A minibinder for a FERM domain, variant by variant

The starting design is a 68-residue minibinder that lays its first helix across a largely helical surface of a FERM domain-containing protein from Digenea. Its second helix meets the edge of the site, and its tail runs alongside a target loop. All structures and binding outcomes here come from computation, not from measurement.

The target sequence: MNKKCIDVDVVLLDSTTRCFHLLPRSPGHELYTMVVEHLQLVEYDYFDLEYINKDGLHCWLDHSKAINKQINISKRFLYSFVVKFYTPHPNLLEDELTRYLFALQIKIDLRSGRLQCSESTAALLAAFIVQGKK

The starting binder sequence: SALLLAWLRFFVYLEMMEYERSGDGSAEARREYRALQRLYRSLTRQIAEYNAAHPDEPAEPLPRDALR

Co-folded model of the target and the binder:
Amino acid sequence: MNKKCIDVDVVLLDSTTRCFHLLPRSPGHELYTMVVEHLQLVEYDYFDLEYINKDGLHCWLDHSKAINKQINISKRFLYSFVVKFYTPHPNLLEDELTRYLFALQIKIDLRSGRLQCSESTAALLAAFIVQGKK
Amino acid sequence: SALLLAWLRFFVYLEMMEYERSGDGSAEARREYRALQRLYRSLTRQIAEYNAAHPDEPAEPLPRDALR
Repeated sequence: MNKKCIDVDVVLLDSTTRCFHLLPRSPGHELYTMVVEHLQLVEYDYFDLEYINKDGLHCWLDHSKAINKQINISKRFLYSFVVKFYTPHPNLLEDELTRYLFALQIKIDLRSGRLQCSESTAALLAAFIVQGKK
Repeated sequence: SALLLAWLRFFVYLEMMEYERSGDGSAEARREYRALQRLYRSLTRQIAEYNAAHPDEPAEPLPRDALR
């Protein structure tokens, strides 16, 4: 029986990359759990792992399928840990880490121009962020 | 959408709390805080205007792509 681990890289919301080691037949949920545990994240239901396929489309991790059945494990593969669902009641989030991670996601999306808000609002927020505050 | 505006306003609120927590009383910090306050008020107005125009919009959790 071959017990060699594979390496999967995950880009976190702070722009750092962490490498996780798991068996090729591990279900995707094992990777997700490793990331959640690494972050010590309690309110994890809002977040998931995604990758960008060769056509530029976002694909979510399949939690039930073995890793080797959903990605090419012959080379290092890259997921991103990102917000999947935005709650309609952000003020009800209980954990500071959760609020921080949502804020990081919004900053990424503002800097990339992916949010649809008025140009004046986007410019003010972007100027605040570009000044090196984060 | 109202969800996008609510999340942007929440983001502004979090930045304001960082200034309060820092205890930085410099003139620069005060100016930035007041700018955030003005932005918070502007987003509050935009939310109210949006809600008045869209009274039937659902309040369910939305996928990230819905903010685009």

The binder's first helix presents W7, F10 and F11 to the target, while R64 in the tail reaches the target's E50. Each variant is made from the reference, meaning the best design so far, and compared with it.

The first mutation is F to Q at position 11, where the binder's ring rests among the target's A103, I106, K107, L125 and I129. Does this variant improve predicted binding? No, it is a regression. The binder can no longer be placed reliably, probably because a polar amide is a poor substitute for an aromatic ring in such greasy surroundings.

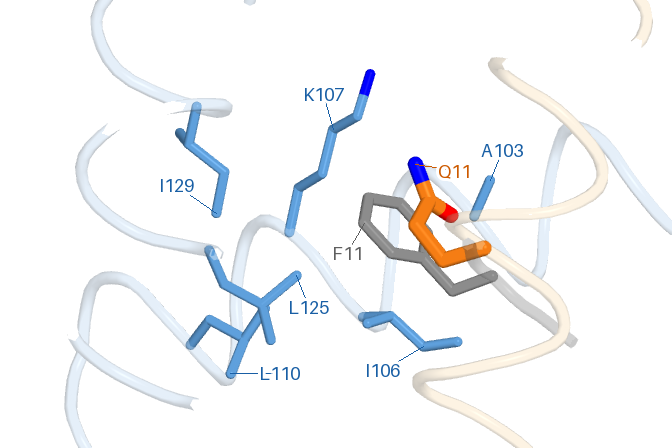
F to Q at position 11, with the old side chain gray, the new one orange, and target residues including A103, I106 and L125 blue. These views use one predicted model apiece and draw its polar contacts as dashes; only those that persist from model to model count as bonds in the text.

The binder's L4 lies against the target's Q116 and C117. How does L to P at position 4 change binding? The prediction leaves it about as is. Proline only grazes Q116, and the binder's W7 loses touch with target I106. A helix's first turn often tolerates proline, which may be why it costs so little.

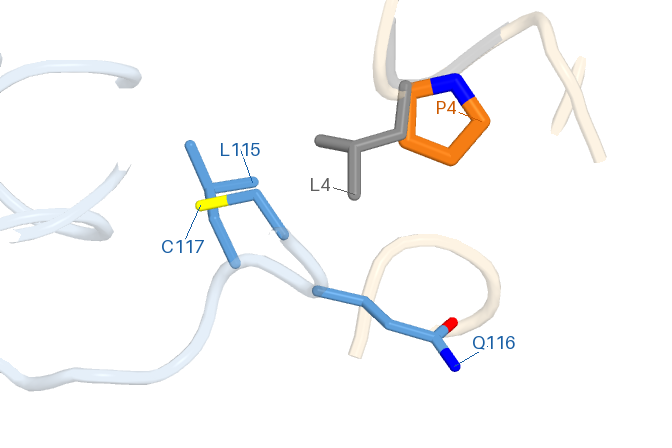
L to P at position 4, beside target L115, Q116 and C117.

The binder's E15 forms a salt bridge with target K107 and touches F128, while its R68 sits near the similarly charged target R114. Is E to F at position 15, with R to P at position 68, an improvement over the reference? No, it is a predicted step backward. The binding mode becomes uncertain, and either the bulky ring or the altered tail could be responsible.

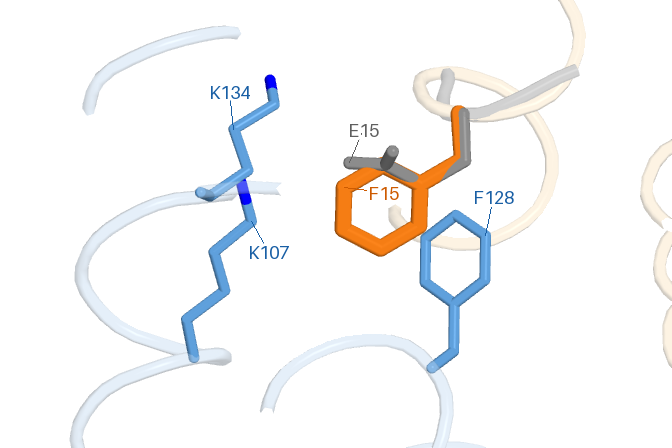
E to F at position 15, overlaid on the reference pose near target K107, F128 and K134.

In the binder's tail, E60 just brushes the target's P88. Does E to N at position 60 improve binding? No, modelled binding is neither better nor worse. Asparagine brushes the same proline, and despite small contact changes elsewhere, the charge here seems to matter little.

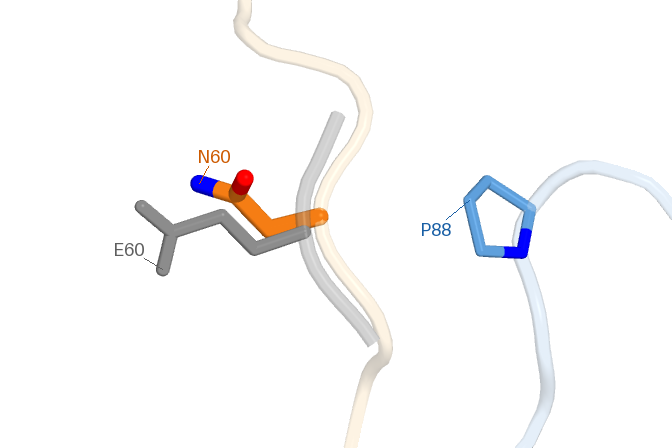
E to N at position 60, next to target P88.

The next variant combines Y to N at position 19 with R to L at position 64. Y19 has no consistent target contact, but R64 pairs with the target's E50, lies along V82, V83, Y86 and Q105, and shares a backbone hydrogen bond with K84. What happens to binding? It is predicted to erode. No dependable pose emerges. Leucine cannot form a salt bridge, though the change at position 19 may also contribute.

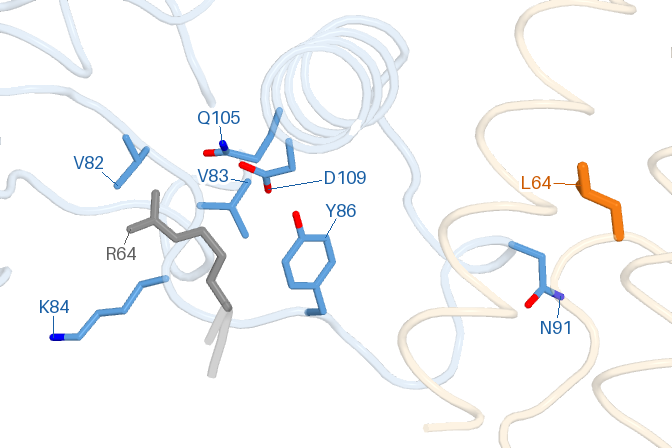
R to L at position 64, overlaid on the reference pose near target V83, K84 and Y86.

Is E to L at position 15, replacing the glutamate that meets target K107 and F128, better than the reference? Yes, it is a predicted improvement, and it becomes the new reference. Leucine gives up the salt bridge and only skims F128, while the binder's R64 leaves target Q105, so the contacts do not explain the gain. Leucine may favor the helix or be easier to shield from water.

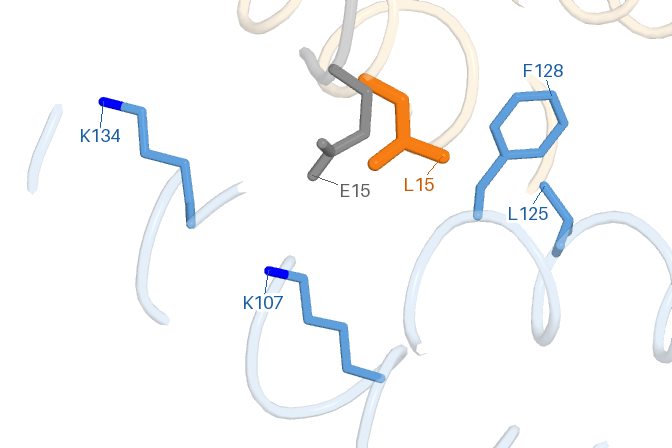
E to L at position 15, with target K107, L125 and F128.

The binder's W7 nestles among target Y86, T87, P90, F102 and I106, and hydrogen-bonds to the T87 backbone. Does W to F at position 7 improve binding? No, the computed result is a large regression. The binder's placement becomes doubtful. Perhaps phenylalanine loses the hydrogen bond while keeping a rigid ring that prevents a different fit.

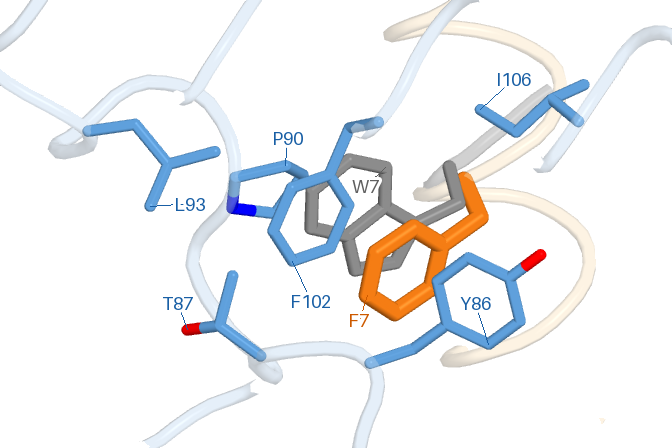
W to F at position 7, among target Y86, T87, F102 and I106.

In the reference, the binder's E18 leans on target K134. How does E to R at position 18 affect binding? It sharply erodes predicted binding. With no trustworthy pose to inspect, a reasonable guess is that arginine is repelled by the target's nearby lysines.

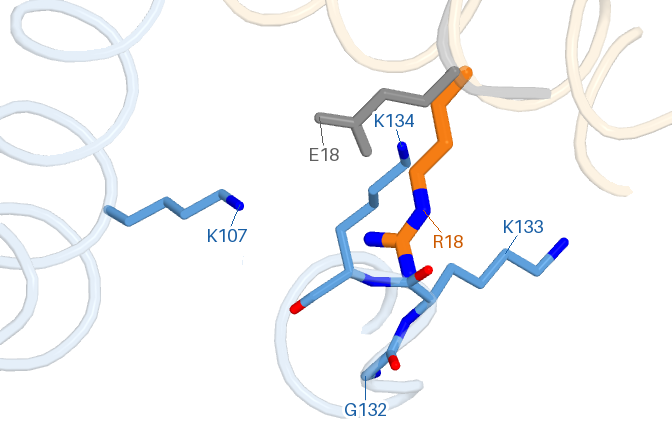
E to R at position 18, overlaid on the reference pose near target K107, K133 and K134.

The binder's P63 makes glancing contact with target K84 and F85. Does I in its place, the mutation P to I at position 63, beat the reference? No, it is predicted to be on par. Isoleucine settles against F85, the binder's R64 takes over a salt bridge to target D109 from R68, and R68 hydrogen-bonds to target H58. The tail appears to trade contacts without net benefit.

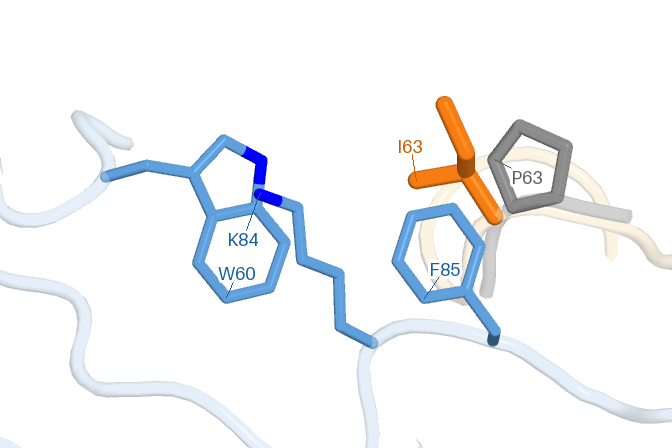
P to I at position 63, near target W60, K84 and F85.

Next come L to Y at position 4 and R to I at position 64. The leucine touches target Q116 and C117, and the arginine bridges to target E50 while resting on W60, V83, K84 and Y86. Is this pair an improvement? No, it is a large predicted regression. The complex has no clear arrangement. Crowding by tyrosine and loss of arginine's reach and charge are both plausible causes.

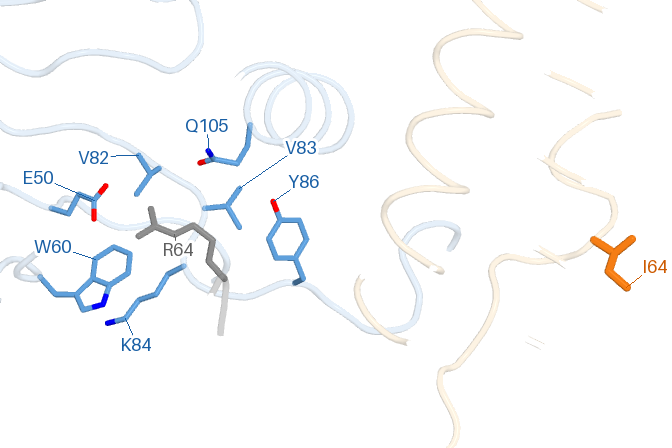
R to I at position 64, overlaid on the reference pose near target E50, W60 and Y86.

The binder's F10 covers target P90 and R99, and its E18 meets target K134. What do F to S at position 10 and E to G at position 18 do to binding? They are expected to weaken it greatly. The binder finds no convincing position. Serine removes a broad nonpolar surface and glycine tends to loosen helices, so either could be at fault.

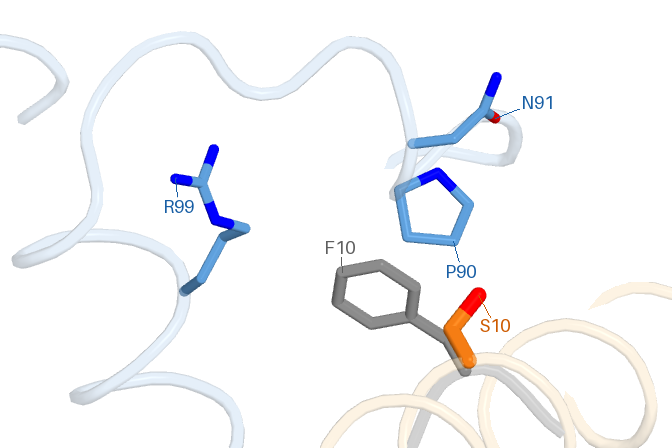
F to S at position 10, overlaid on the reference pose near target P90, N91 and R99.

The binder's A6 scarcely reaches target P90. Is A to E at position 6 an advance on the reference? Yes, modelled binding improves, and E6 is carried forward with L15. Glutamate makes the same faint contact, so the contacts offer no explanation.

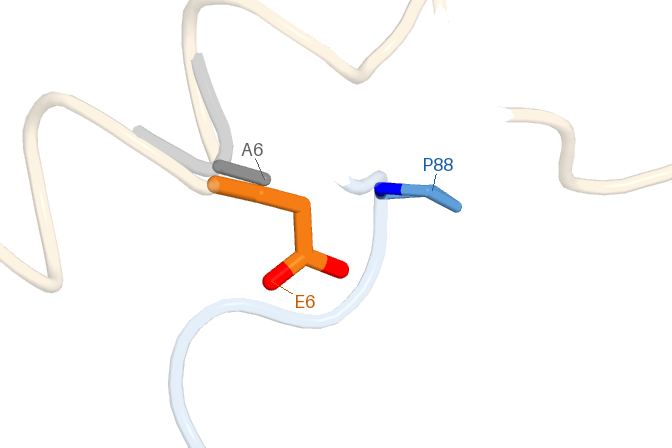
A to E at position 6, near target P88.

Another variant pairs W to A at position 7 with L to E at position 14. The tryptophan fills the space between target Y86, P90 and F102, and the leucine lies against target R99. Does this improve binding? No, the prediction is a severe regression. The pose is unresolved. Alanine probably leaves a cavity, and glutamate may be costly to bury, but their effects cannot be separated.

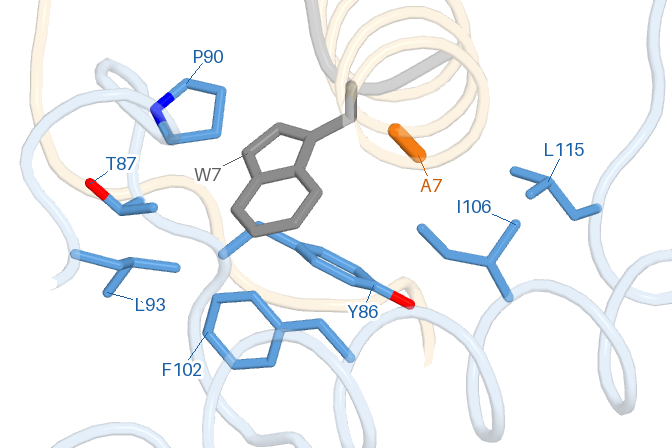
W to A at position 7, among target Y86, P90, F102 and I106.

The binder's E18 now lightly touches target K107 and K133, and its R64 still pairs with target E50. How do E to D at position 18 and R to Y at position 64 change binding? Together they erode it in the prediction. Aspartate makes no lasting contact. Tyrosine rests on target H58 and W60 and keeps the backbone bond to K84, but the salt bridge is gone. Weaker charge pairing at either position could account for the loss.

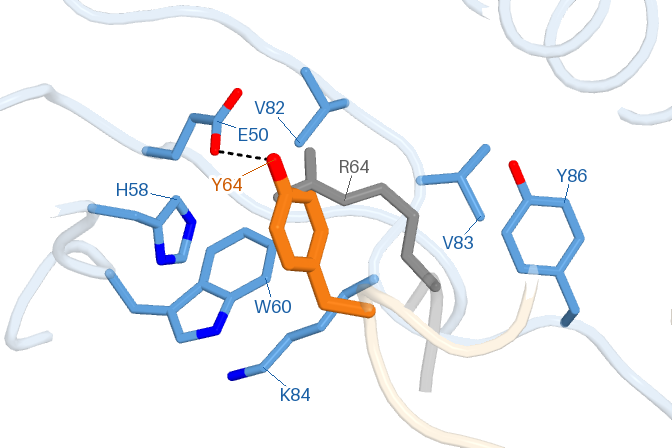
R to Y at position 64, with target E50, H58, W60 and K84.

Now take L to P at position 4 with W to I at position 7. The leucine sits against target Q116 and C117, and the tryptophan bonds to target T87 amid Y86, P90, F102 and I106. Is this variant better than the reference? Yes, it is a large predicted improvement, and both mutations are kept.

The binder shifts its pose. Its I7 contacts target Y86, I106 and L115, while P4 skims L115 and Q116. Binder L8 gains target L115, and binder F10 leaves target R99 and gains Y86 and T87. A compact, branched side chain may let the helix reseat in a way that phenylalanine or alanine cannot. Proline alone is neutral in the starting design, which points toward isoleucine, but the two may act together.

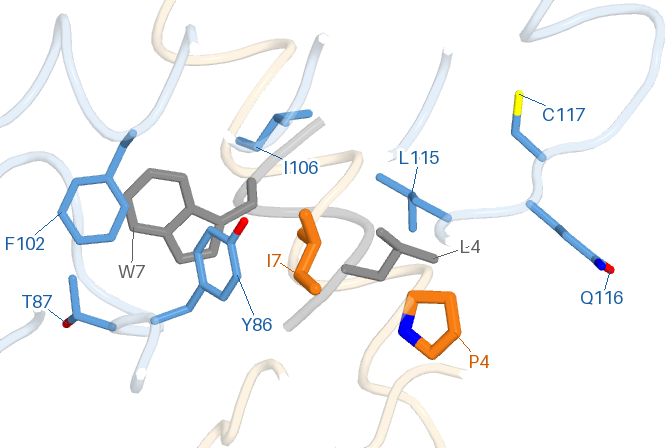
W to I at position 7 and L to P at position 4, with target Y86, I106, L115 and Q116.

In this pose, the binder's L8 touches target L115 and C117. Does L to V at position 8 improve binding? No, computed binding is about the same, and leucine stays. Valine keeps L115 but loses C117, and binder A35 parts from target L124, suggesting that those lost contacts contribute little.

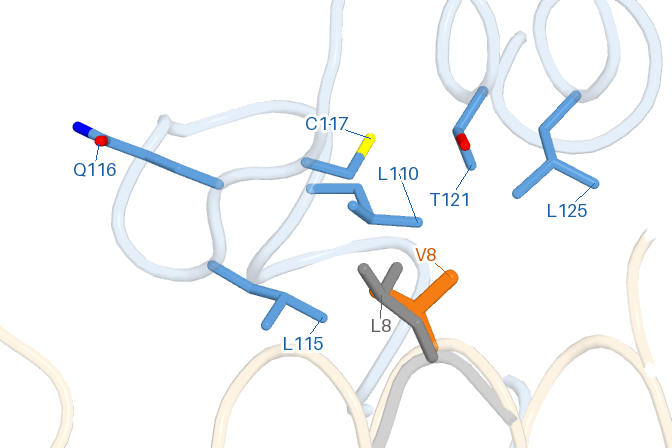
L to V at position 8, near target L110, L115 and C117.

The binder's F11 is surrounded by target A103, I106, K107, L110, L125 and F128, and its L14 by target R99, F102 and A103. How do F to M at position 11 and L to M at position 14 alter binding? Predicted binding falls steeply. M11 loses L110, L125 and F128, M14 loses F102, and binder F10 comes away from target Y86. The flexible methionines seem to fill this surface less well, though neither can be blamed alone.

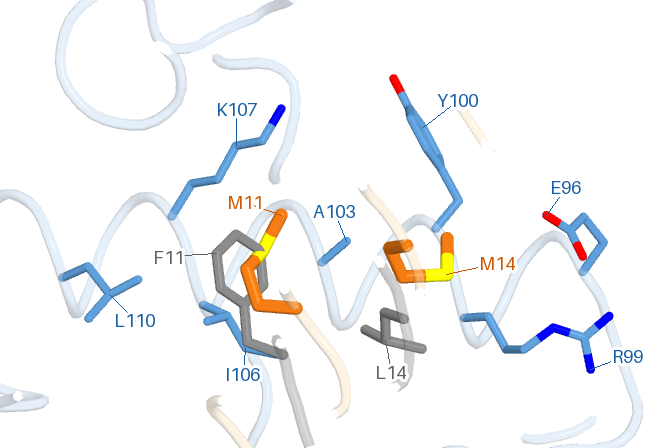
F to M at position 11 and L to M at position 14, with target R99, A103, I106 and L110.

The best design overall carries P4, E6, I7 and L15, and it is predicted to bind far better than the start, with a confidently modelled interface.

Its sequence: SALPLEILRFFVYLLMMEYERSGDGSAEARREYRALQRLYRSLTRQIAEYNAAHPDEPAEPLPRDALR

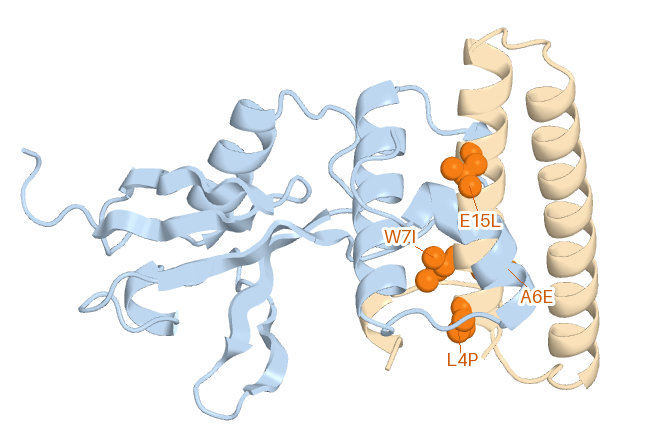
The whole final complex, with the target pale blue, the binder pale orange, and side chains that differ from the start as orange spheres.

For this target, the predictions favor a hydrophobic face on the binder's first helix, built from I7, F10, F11 and L14. Position 11 does best with an aromatic ring reaching from target A103 to L125. Position 7 does best with isoleucine, alongside P4, while variants with phenylalanine or alanine there fare much worse than tryptophan. Position 8 accepts leucine or valine. Around this core, leucine is favored at 15 and glutamate at 6 and 18.

In the tail, the predictions favor backbone hydrogen bonds from binder L62 and R64 to target Y86 and K84, with the arginine near an acidic partner, which is target D109 in the final design. Binder positions 60 and 63 tolerate the mutations tried. The changes to avoid are a positive charge at 18, polar or more flexible replacements in the hydrophobic core, and probably the loss of R64, although that is only ever tested alongside another mutation.